The target is the protein-export protein SecB: MDKNRGERNIMEQKNNPKISFENYRINKLLLRDLEEGEKEGQIGISIGLNDKKNQVKLGIDITTKTRFVEIEMLGVFEFDEKTPEDEKEKFLEINGAAILYPYIRAYISTITSFNKEGNALIIPTINFQSLYEERVKKQKEKSKTNTKKTNTKAK

The starting design is a 93-residue minibinder: DIWIYRDIFIPLDGSKDDLKVRGLTRRIEIKLDDSDDEKKIREKIKEQLKIFLKRDYEEFAGYNRDITITREGNTLIITIEADDDFDFDFDFD

Predicted structure:
């Protein structure tokens, strides 16, 4: 349909929100049988930000007993010109990811709804704000040890 | 074009509402131009590592950190991994 269609989005950005969710797309979608030796019972989460800090990629991969599922979704956002760079980055990592996650969750449940296990795969709830806050809390606790250990390997 | 990723792996053998972060990963993907020679590539690596040390160091503070630099075609990939299980002390040079 259309986003400009969303005069509402423009009006809301003008009057209320500093941020608008402009566009999205699925970059990658894969559903396949497991290959021998693949580990099961794992969910991978990938949160990517571009250097202009106006796009987020949320990637989810899941290994079940019988299948591997992978999806990556791109979200495009527009910020008020006054928005500081660090605020953009934090918003994309938390709110941007949280905006994309329900789409991915619904799509995975849809494409797995007719598998022989009888139930659609519903990935767990993720609170991206809590995930961010837990990382910051752990950073604060760990930084008190003031340890500098870095191992660099080039290939 | 530079993309910076946080990759998180969650075992599903626990609670579905209980997130346990296993390992911390920062992955930086840099698209190289045809004009980028070795000197420019090294400068781009140094710039990204400086940014990591200034902005993200506290996220990885108290962890041992492994930095891997790989190249896939025209994409340079810098991977920074930290895990409580990997206690390597290579910064004491």
């Amino acid at each position: 349909m259309d986003k400009n269609r969303g005069e509402r989005n423009i009006m809301e950005q003008k009057n209320n929100p500093k941020i608008s969710f402009e566009n999205y797309r699925i970059n990658k979608l894969l559903l396949r049988d497991l290959e021998e030796g693949e580990k099961e019972g794992q969910i991978g989460i990938s949160i990517g930000l571009n250097d202009k800090k106006n796009q987020v990629k949320l990637g989810i991969d899941i290994t079940t007993k019988t299948r591997f599922v992978e999806i990556e979704m791109l979200g495009v956002f527009e910020f008020d010109e006054k928005t500081p760079e660090d605020e953009k980055e934090k918003f994309l990592e938390i709110n941007g990811a949280a905006i994309l996650y329900p789409y991915i969750r619904a799509y995975i449940s849809t494409i797995t709804s007719f598998n022989k296990e009888g139930n659609a795969l519903i990935i767990p709830t993720i609170n991206f704000q809590s995930l961010y806050e837990e990382r910051v809390k752990k950073q604060k606790e760990k930084s008190k040890t003031n340890t500098k250990k870095t191992n660099t390997k080039a290939k | 074009d530079i993309w910076i990723y946080r990759d998180i792996f969650i075992p599903l053998d626990g609670s579905k509402d209980d997130l346990k972060v296993r390992g911390l990963t920062r992955r930086i993907e840099i698209k190289l131009d045809d004009s980028d020679d070795e000197k420019k590539i090294r400068e781009k690596i140094k710039e990204q590592l400086k940014i990591f040390l200034k902005r993200d160091y506290e996220e990885f503070a108290g962890y041992n950190r492994d930095i891997t630099i790989t190249r896939e075609g025209n994409t340079l990939i810098i991977t920074i991994e930290a895990d409580d299980d990997f206690d390597f002390d290579f910064d004491f040079d």

The binder's first strand pairs with the target strand running from Gly41 toward Asp51. The site also includes the target's helical Glu89 and Glu93, its loop from Pro124 to Asn127, and the helix bearing Leu131, Arg135 and Gln139. Effects on binding are estimated from computed structures and have not been tested experimentally. Each variant is built on the working design, the best so far.

Should we put arginine in place of Lys16 and valine in place of Phe90, predicted recognition of the target continues essentially unaltered. Binder position 16 makes no steady contact either way. Phe90 grazes target Thr150, whereas valine rests on target Ile126, and binder Asp93 gains a salt bridge to target Arg105. These contacts bring no net benefit, so the starting design stays.

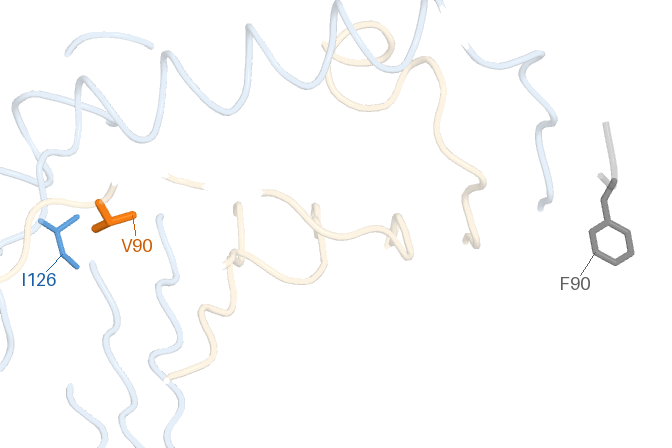
Valine in place of Phe90 by target Ile126, with the old binder overlaid on the new pose, the old side chain gray, the new orange and target residues blue. Only one of the repeated predictions is pictured each time, with dashes for its possible hydrogen bonds; some don't hold up in repeat predictions, and the text doesn't count them.

Phenylalanine in place of Val21 with leucine in place of Glu59, compared with the working design, is predicted to reduce affinity. Both new side chains find packing, Phe21 on target Leu131 and Leu59 on target Val136 and Gln139. However, Glu59's salt bridge to target Arg135 disappears, and binder Arg26 now lies near that arginine. The poorer charge balance may outweigh the packing.

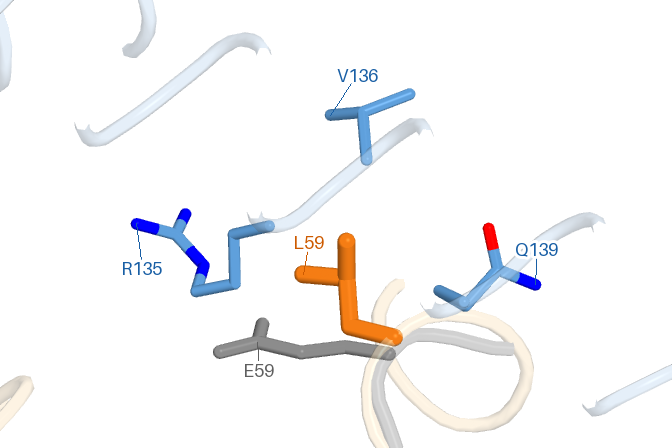
Leucine in place of Glu59, with target Arg135, Val136 and Gln139.

With histidine in place of Trp3, glutamate in place of Ala61, asparagine in place of Asp66 and glutamine in place of Asp84, the predicted interaction is severely undermined. No reliable pose emerges, so we can read only the old contacts. Trp3 lies across target Gly48 to Asn50, Gln55 to Lys57, and Leu74, a surface the smaller, more polar histidine would struggle to cover. That is a plausible cause, but the other replacements also disturb contacts, including Asp84's salt bridge to target Lys142.

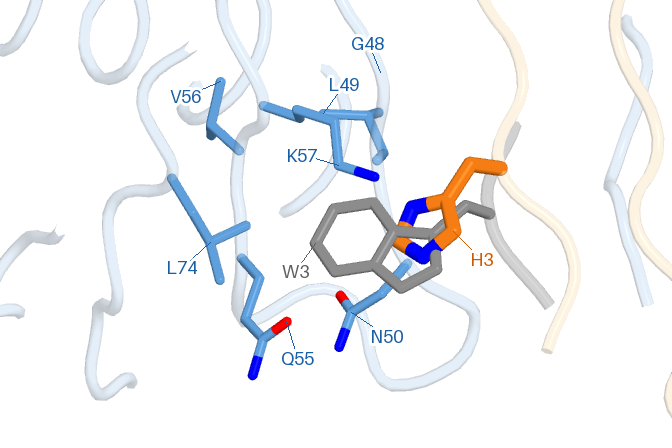
Histidine in place of Trp3, with target residues including Gly48, Val56 and Leu74.

The binder is next altered by glutamate in place of Arg6, methionine in place of Arg27, tyrosine in place of Phe60 and phenylalanine in place of Tyr63. Its modeled grip loosens. Glu6 keeps the backbone pairing with target Ile47, but puts a negative charge beside target Glu93, formerly a salt-bridge partner. Met27 loses the hydrogen bond to target Ser46, and binder Glu59 loses its bridge to target Arg135. Wider packing by Phe63 apparently cannot compensate.

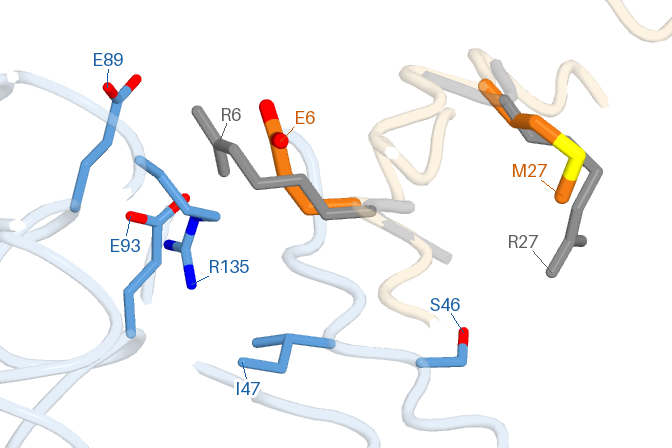
Glutamate in place of Arg6 and methionine in place of Arg27, with target Ser46, Glu93 and Arg135.

Should we put leucine in place of Arg6 and methionine in place of Phe90, predicted recognition improves. Arg6 pairs with target Glu93 but also crowds the positive target Arg135. Leucine gives up the salt bridge and still packs on Arg135, presumably without the repulsion. Met90 has no steady contact, which points toward position 6, though neither replacement is tested alone. This becomes the working design.

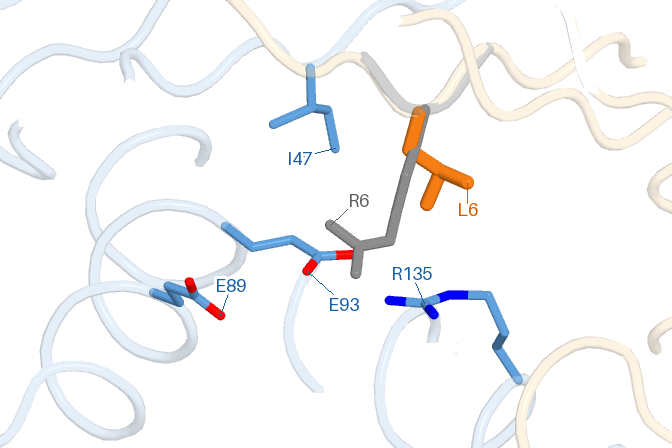
Leucine in place of Arg6, with target Ile47, Glu93 and Arg135.

Valine in place of Ile2 with glutamate in place of Pro11 is predicted to enhance affinity over the working design. Val2 retains its contacts with target Asp51 and adds a backbone hydrogen bond there. Glu11, like the proline, only brushes the target, and the contacts do not settle which replacement helps. Both are carried forward.

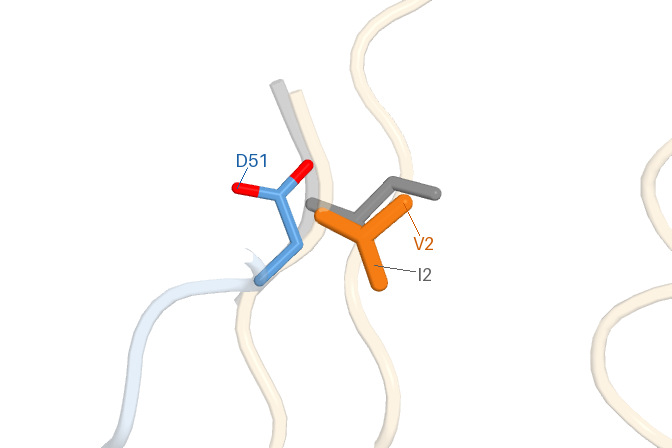
Valine in place of Ile2, with target Asp51.

With glutamine in place of Leu6 and methionine in place of Phe60, the predicted interaction is largely undisturbed. Gln6 keeps the backbone bond to target Ile47, while Met60 loses one to target Gln139. Position 6 thus seems to accept a neutral polar side chain too. The working design stands.

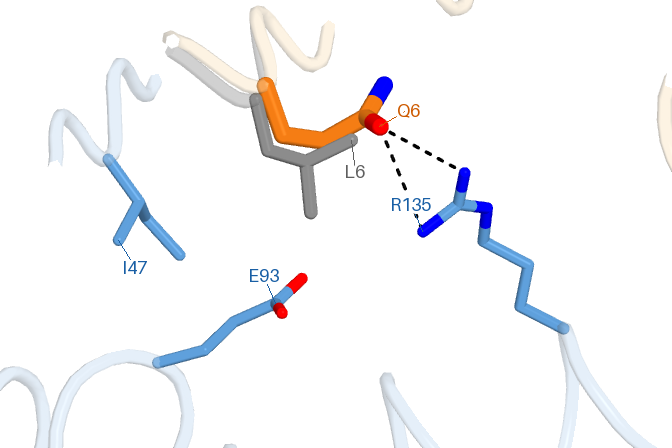
Glutamine in place of Leu6, with target Ile47, Glu93 and Arg135.

We alter the binder with asparagine in place of Tyr5, methionine in place of Asp7, phenylalanine in place of Leu19 and glutamine in place of Ala82. Its predicted grip loosens. Asn5 still touches target Gly48, and Phe19 extends its packing to target Ile126. But Met7 merely rests on target Ser46, where aspartate formed a hydrogen bond, and binder Arg27 loses its bond to that serine too. Leaving this hydroxyl without either partner may be the cost.

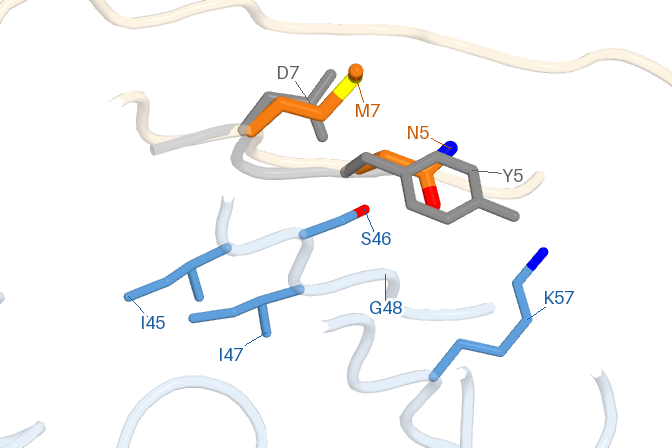
Asparagine in place of Tyr5 and methionine in place of Asp7, with target Ser46, Gly48 and Lys57.

Should we put leucine in place of Ile4 and histidine in place of Arg55, predicted recognition stays much the same. Position 4 binds target Leu49 through its backbone, which leucine preserves. His55 forfeits the salt bridge to target Glu89, suggesting that this bridge is dispensable. Neither replacement is kept.

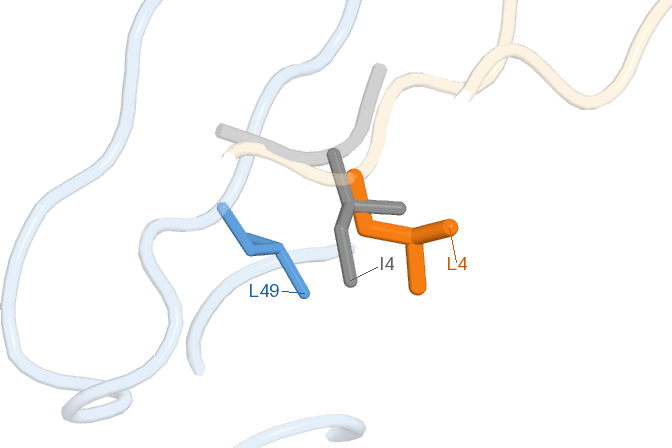
Leucine in place of Ile4, with target Leu49.

A variant with methionine in place of Phe60, serine in place of Asp87, proline in place of Asp89 and aspartate in place of Phe92 is predicted to bind more tightly than the working design. Met60 loses the backbone bond to target Gln139, and Ser87 and Asp92 make little or no contact. Pro89, however, packs on target Ser130, while binder Phe88 gains packing on target Ile126 and binder Asp91 bonds to target Asn127. A better-seated binder tail is a reasonable explanation, and all four replacements enter the working design.

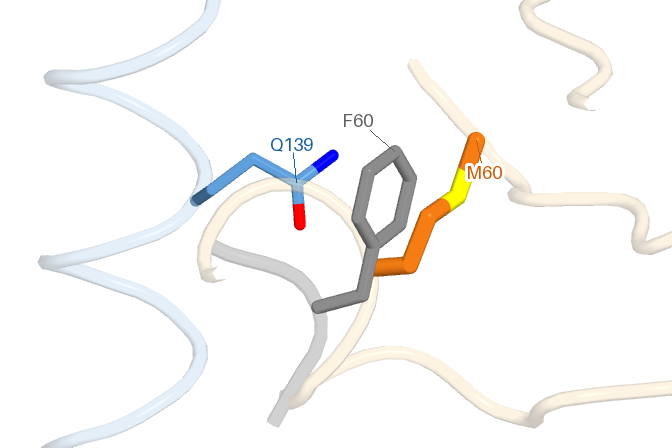
Methionine in place of Phe60, with target Gln139.

With phenylalanine in place of Tyr5, arginine in place of Leu6, lysine in place of Phe88 and leucine in place of Met90, the predicted interaction is undermined. The pose shifts. Phe5 lacks the hydroxyl to bond with target Lys57, and Arg6 restores both the bridge to target Glu93 and the like-charge encounter with target Arg135. Lys88 abandons phenylalanine's bed on target Ile126, Ser130, Leu131 and Glu134, and Leu90 leaves target Pro124. Lost hydrophobic packing probably contributes, but blame cannot be divided.

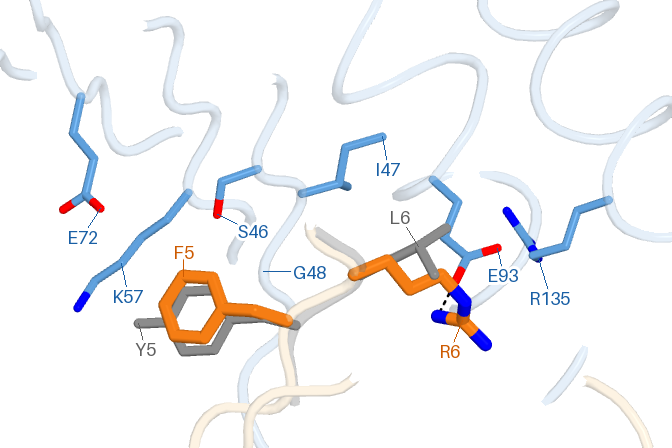
Arginine in place of Leu6 and phenylalanine in place of Tyr5, with target Lys57, Glu93 and Arg135.

The binder is altered by leucine in place of Ile4, glutamate in place of Arg26, tryptophan in place of Met60 and glycine in place of Asp91. Its modeled grip stays about as it was. Glu26 exchanges a like-charge approach to target Arg135 for a hydrogen bond to target Gln139. Gly91 trades contact with target Asn127 for backbone pairing with target Thr125, and Trp60 finds no steady partner. The working design is retained.

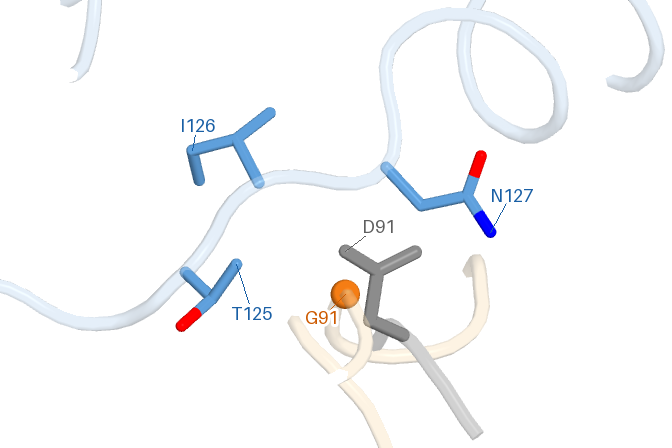
Glycine in place of Asp91, with target Thr125, Ile126 and Asn127.

Should we put leucine in place of Tyr5, histidine in place of Phe9, glutamate in place of Asp84 and glutamate in place of Asp91, predicted recognition hardly changes. Leu5 and Glu91 lose hydrogen bonds to target Lys57 and Asn127, respectively. His9 gains one to target Gln42, and Glu84 forms a salt bridge with target Lys142. Gains and losses may cancel, and nothing is carried forward.

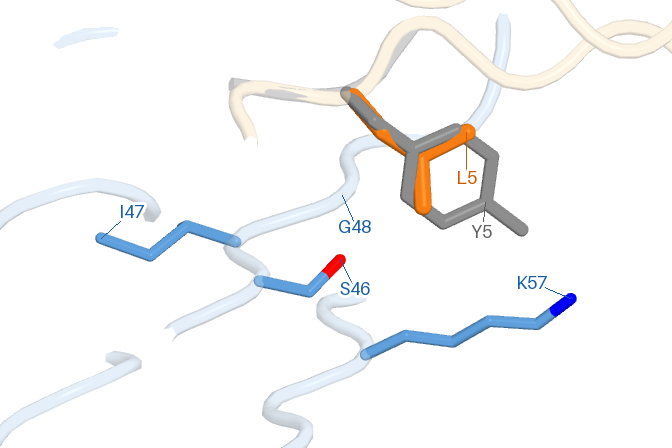
Leucine in place of Tyr5, with target Gly48 and Lys57.

Arginine in place of Lys50 with glycine in place of Glu58 is predicted to preserve the working design's affinity. Glu58 only skims target Gln139 and Lys140, and neither new residue makes steady contact, so there is apparently little at stake. We keep the working design.

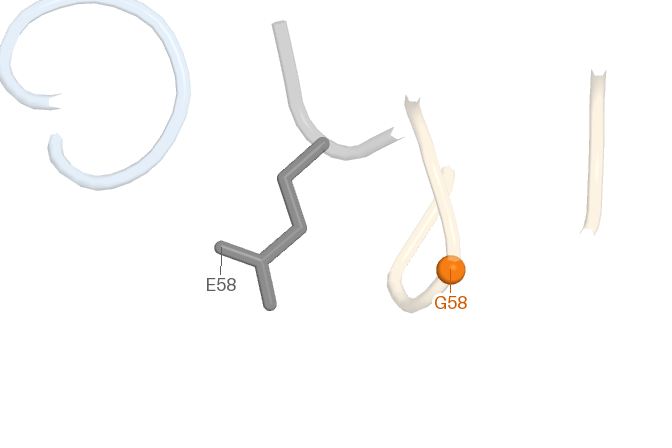
Glycine in place of Glu58, with the old binder overlaid on the new pose and no target residue near enough to draw.

With glycine in place of Asp1 and lysine in place of Asp18, the predicted interaction is essentially undisturbed. Gly1 removes a negative charge near target Asp51, and position 18 remains without steady contact. Relieving repulsion at a presumably mobile chain end seems to matter little, and the variant is set aside.

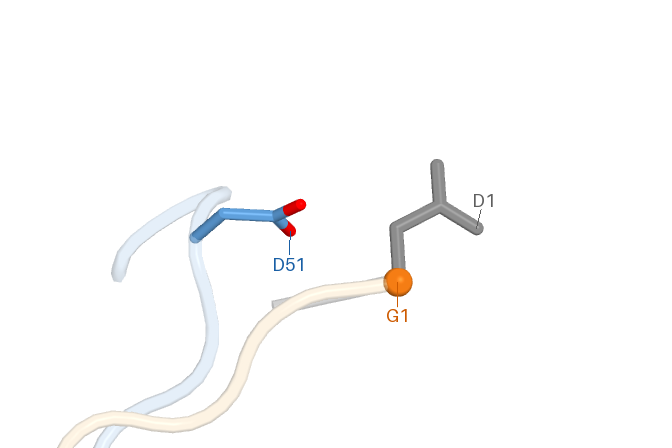
Glycine in place of Asp1, with target Asp51.

The best design overall carries Val2, Leu6, Glu11, Met60, Ser87, Pro89, Met90 and Asp92. It has a confidently modeled interface and is predicted to bind far better than the start: DVWIYLDIFIELDGSKDDLKVRGLTRRIEIKLDDSDDEKKIREKIKEQLKIFLKRDYEEMAGYNRDITITREGNTLIITIEADDDFSFPMDDD

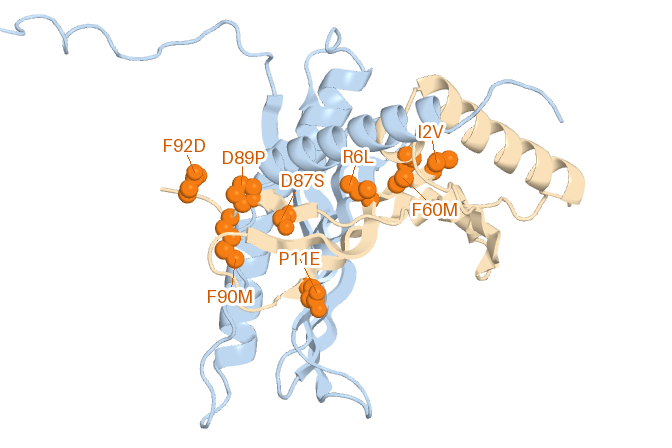
The final complex, with the target pale blue, the binder pale orange and side chains that differ from the start as orange spheres.

For SecB, the predictions favor a binder strand whose even positions, 2 through 12, pair backbone to backbone with the target from Asp51 to Gly41. They favor a large aromatic at binder position 3, an uncharged side chain at 6, between target Glu93 and Arg135, and hydrogen-bonding partners for target Ser46 at 7 and 27. In the binder's tail, Phe86, Phe88, Pro89 and Met90 supply nonpolar packing along target Pro124 to Lys138. Binder positions 1, 4, 55 and 60 appear more forgiving.

Because every variant combines replacements, the cautions are inferences too. The predictions argue against shrinking binder Trp3, placing either charge at position 6, stripping target Ser46 of its partners, or exchanging binder Phe88 for a charged residue.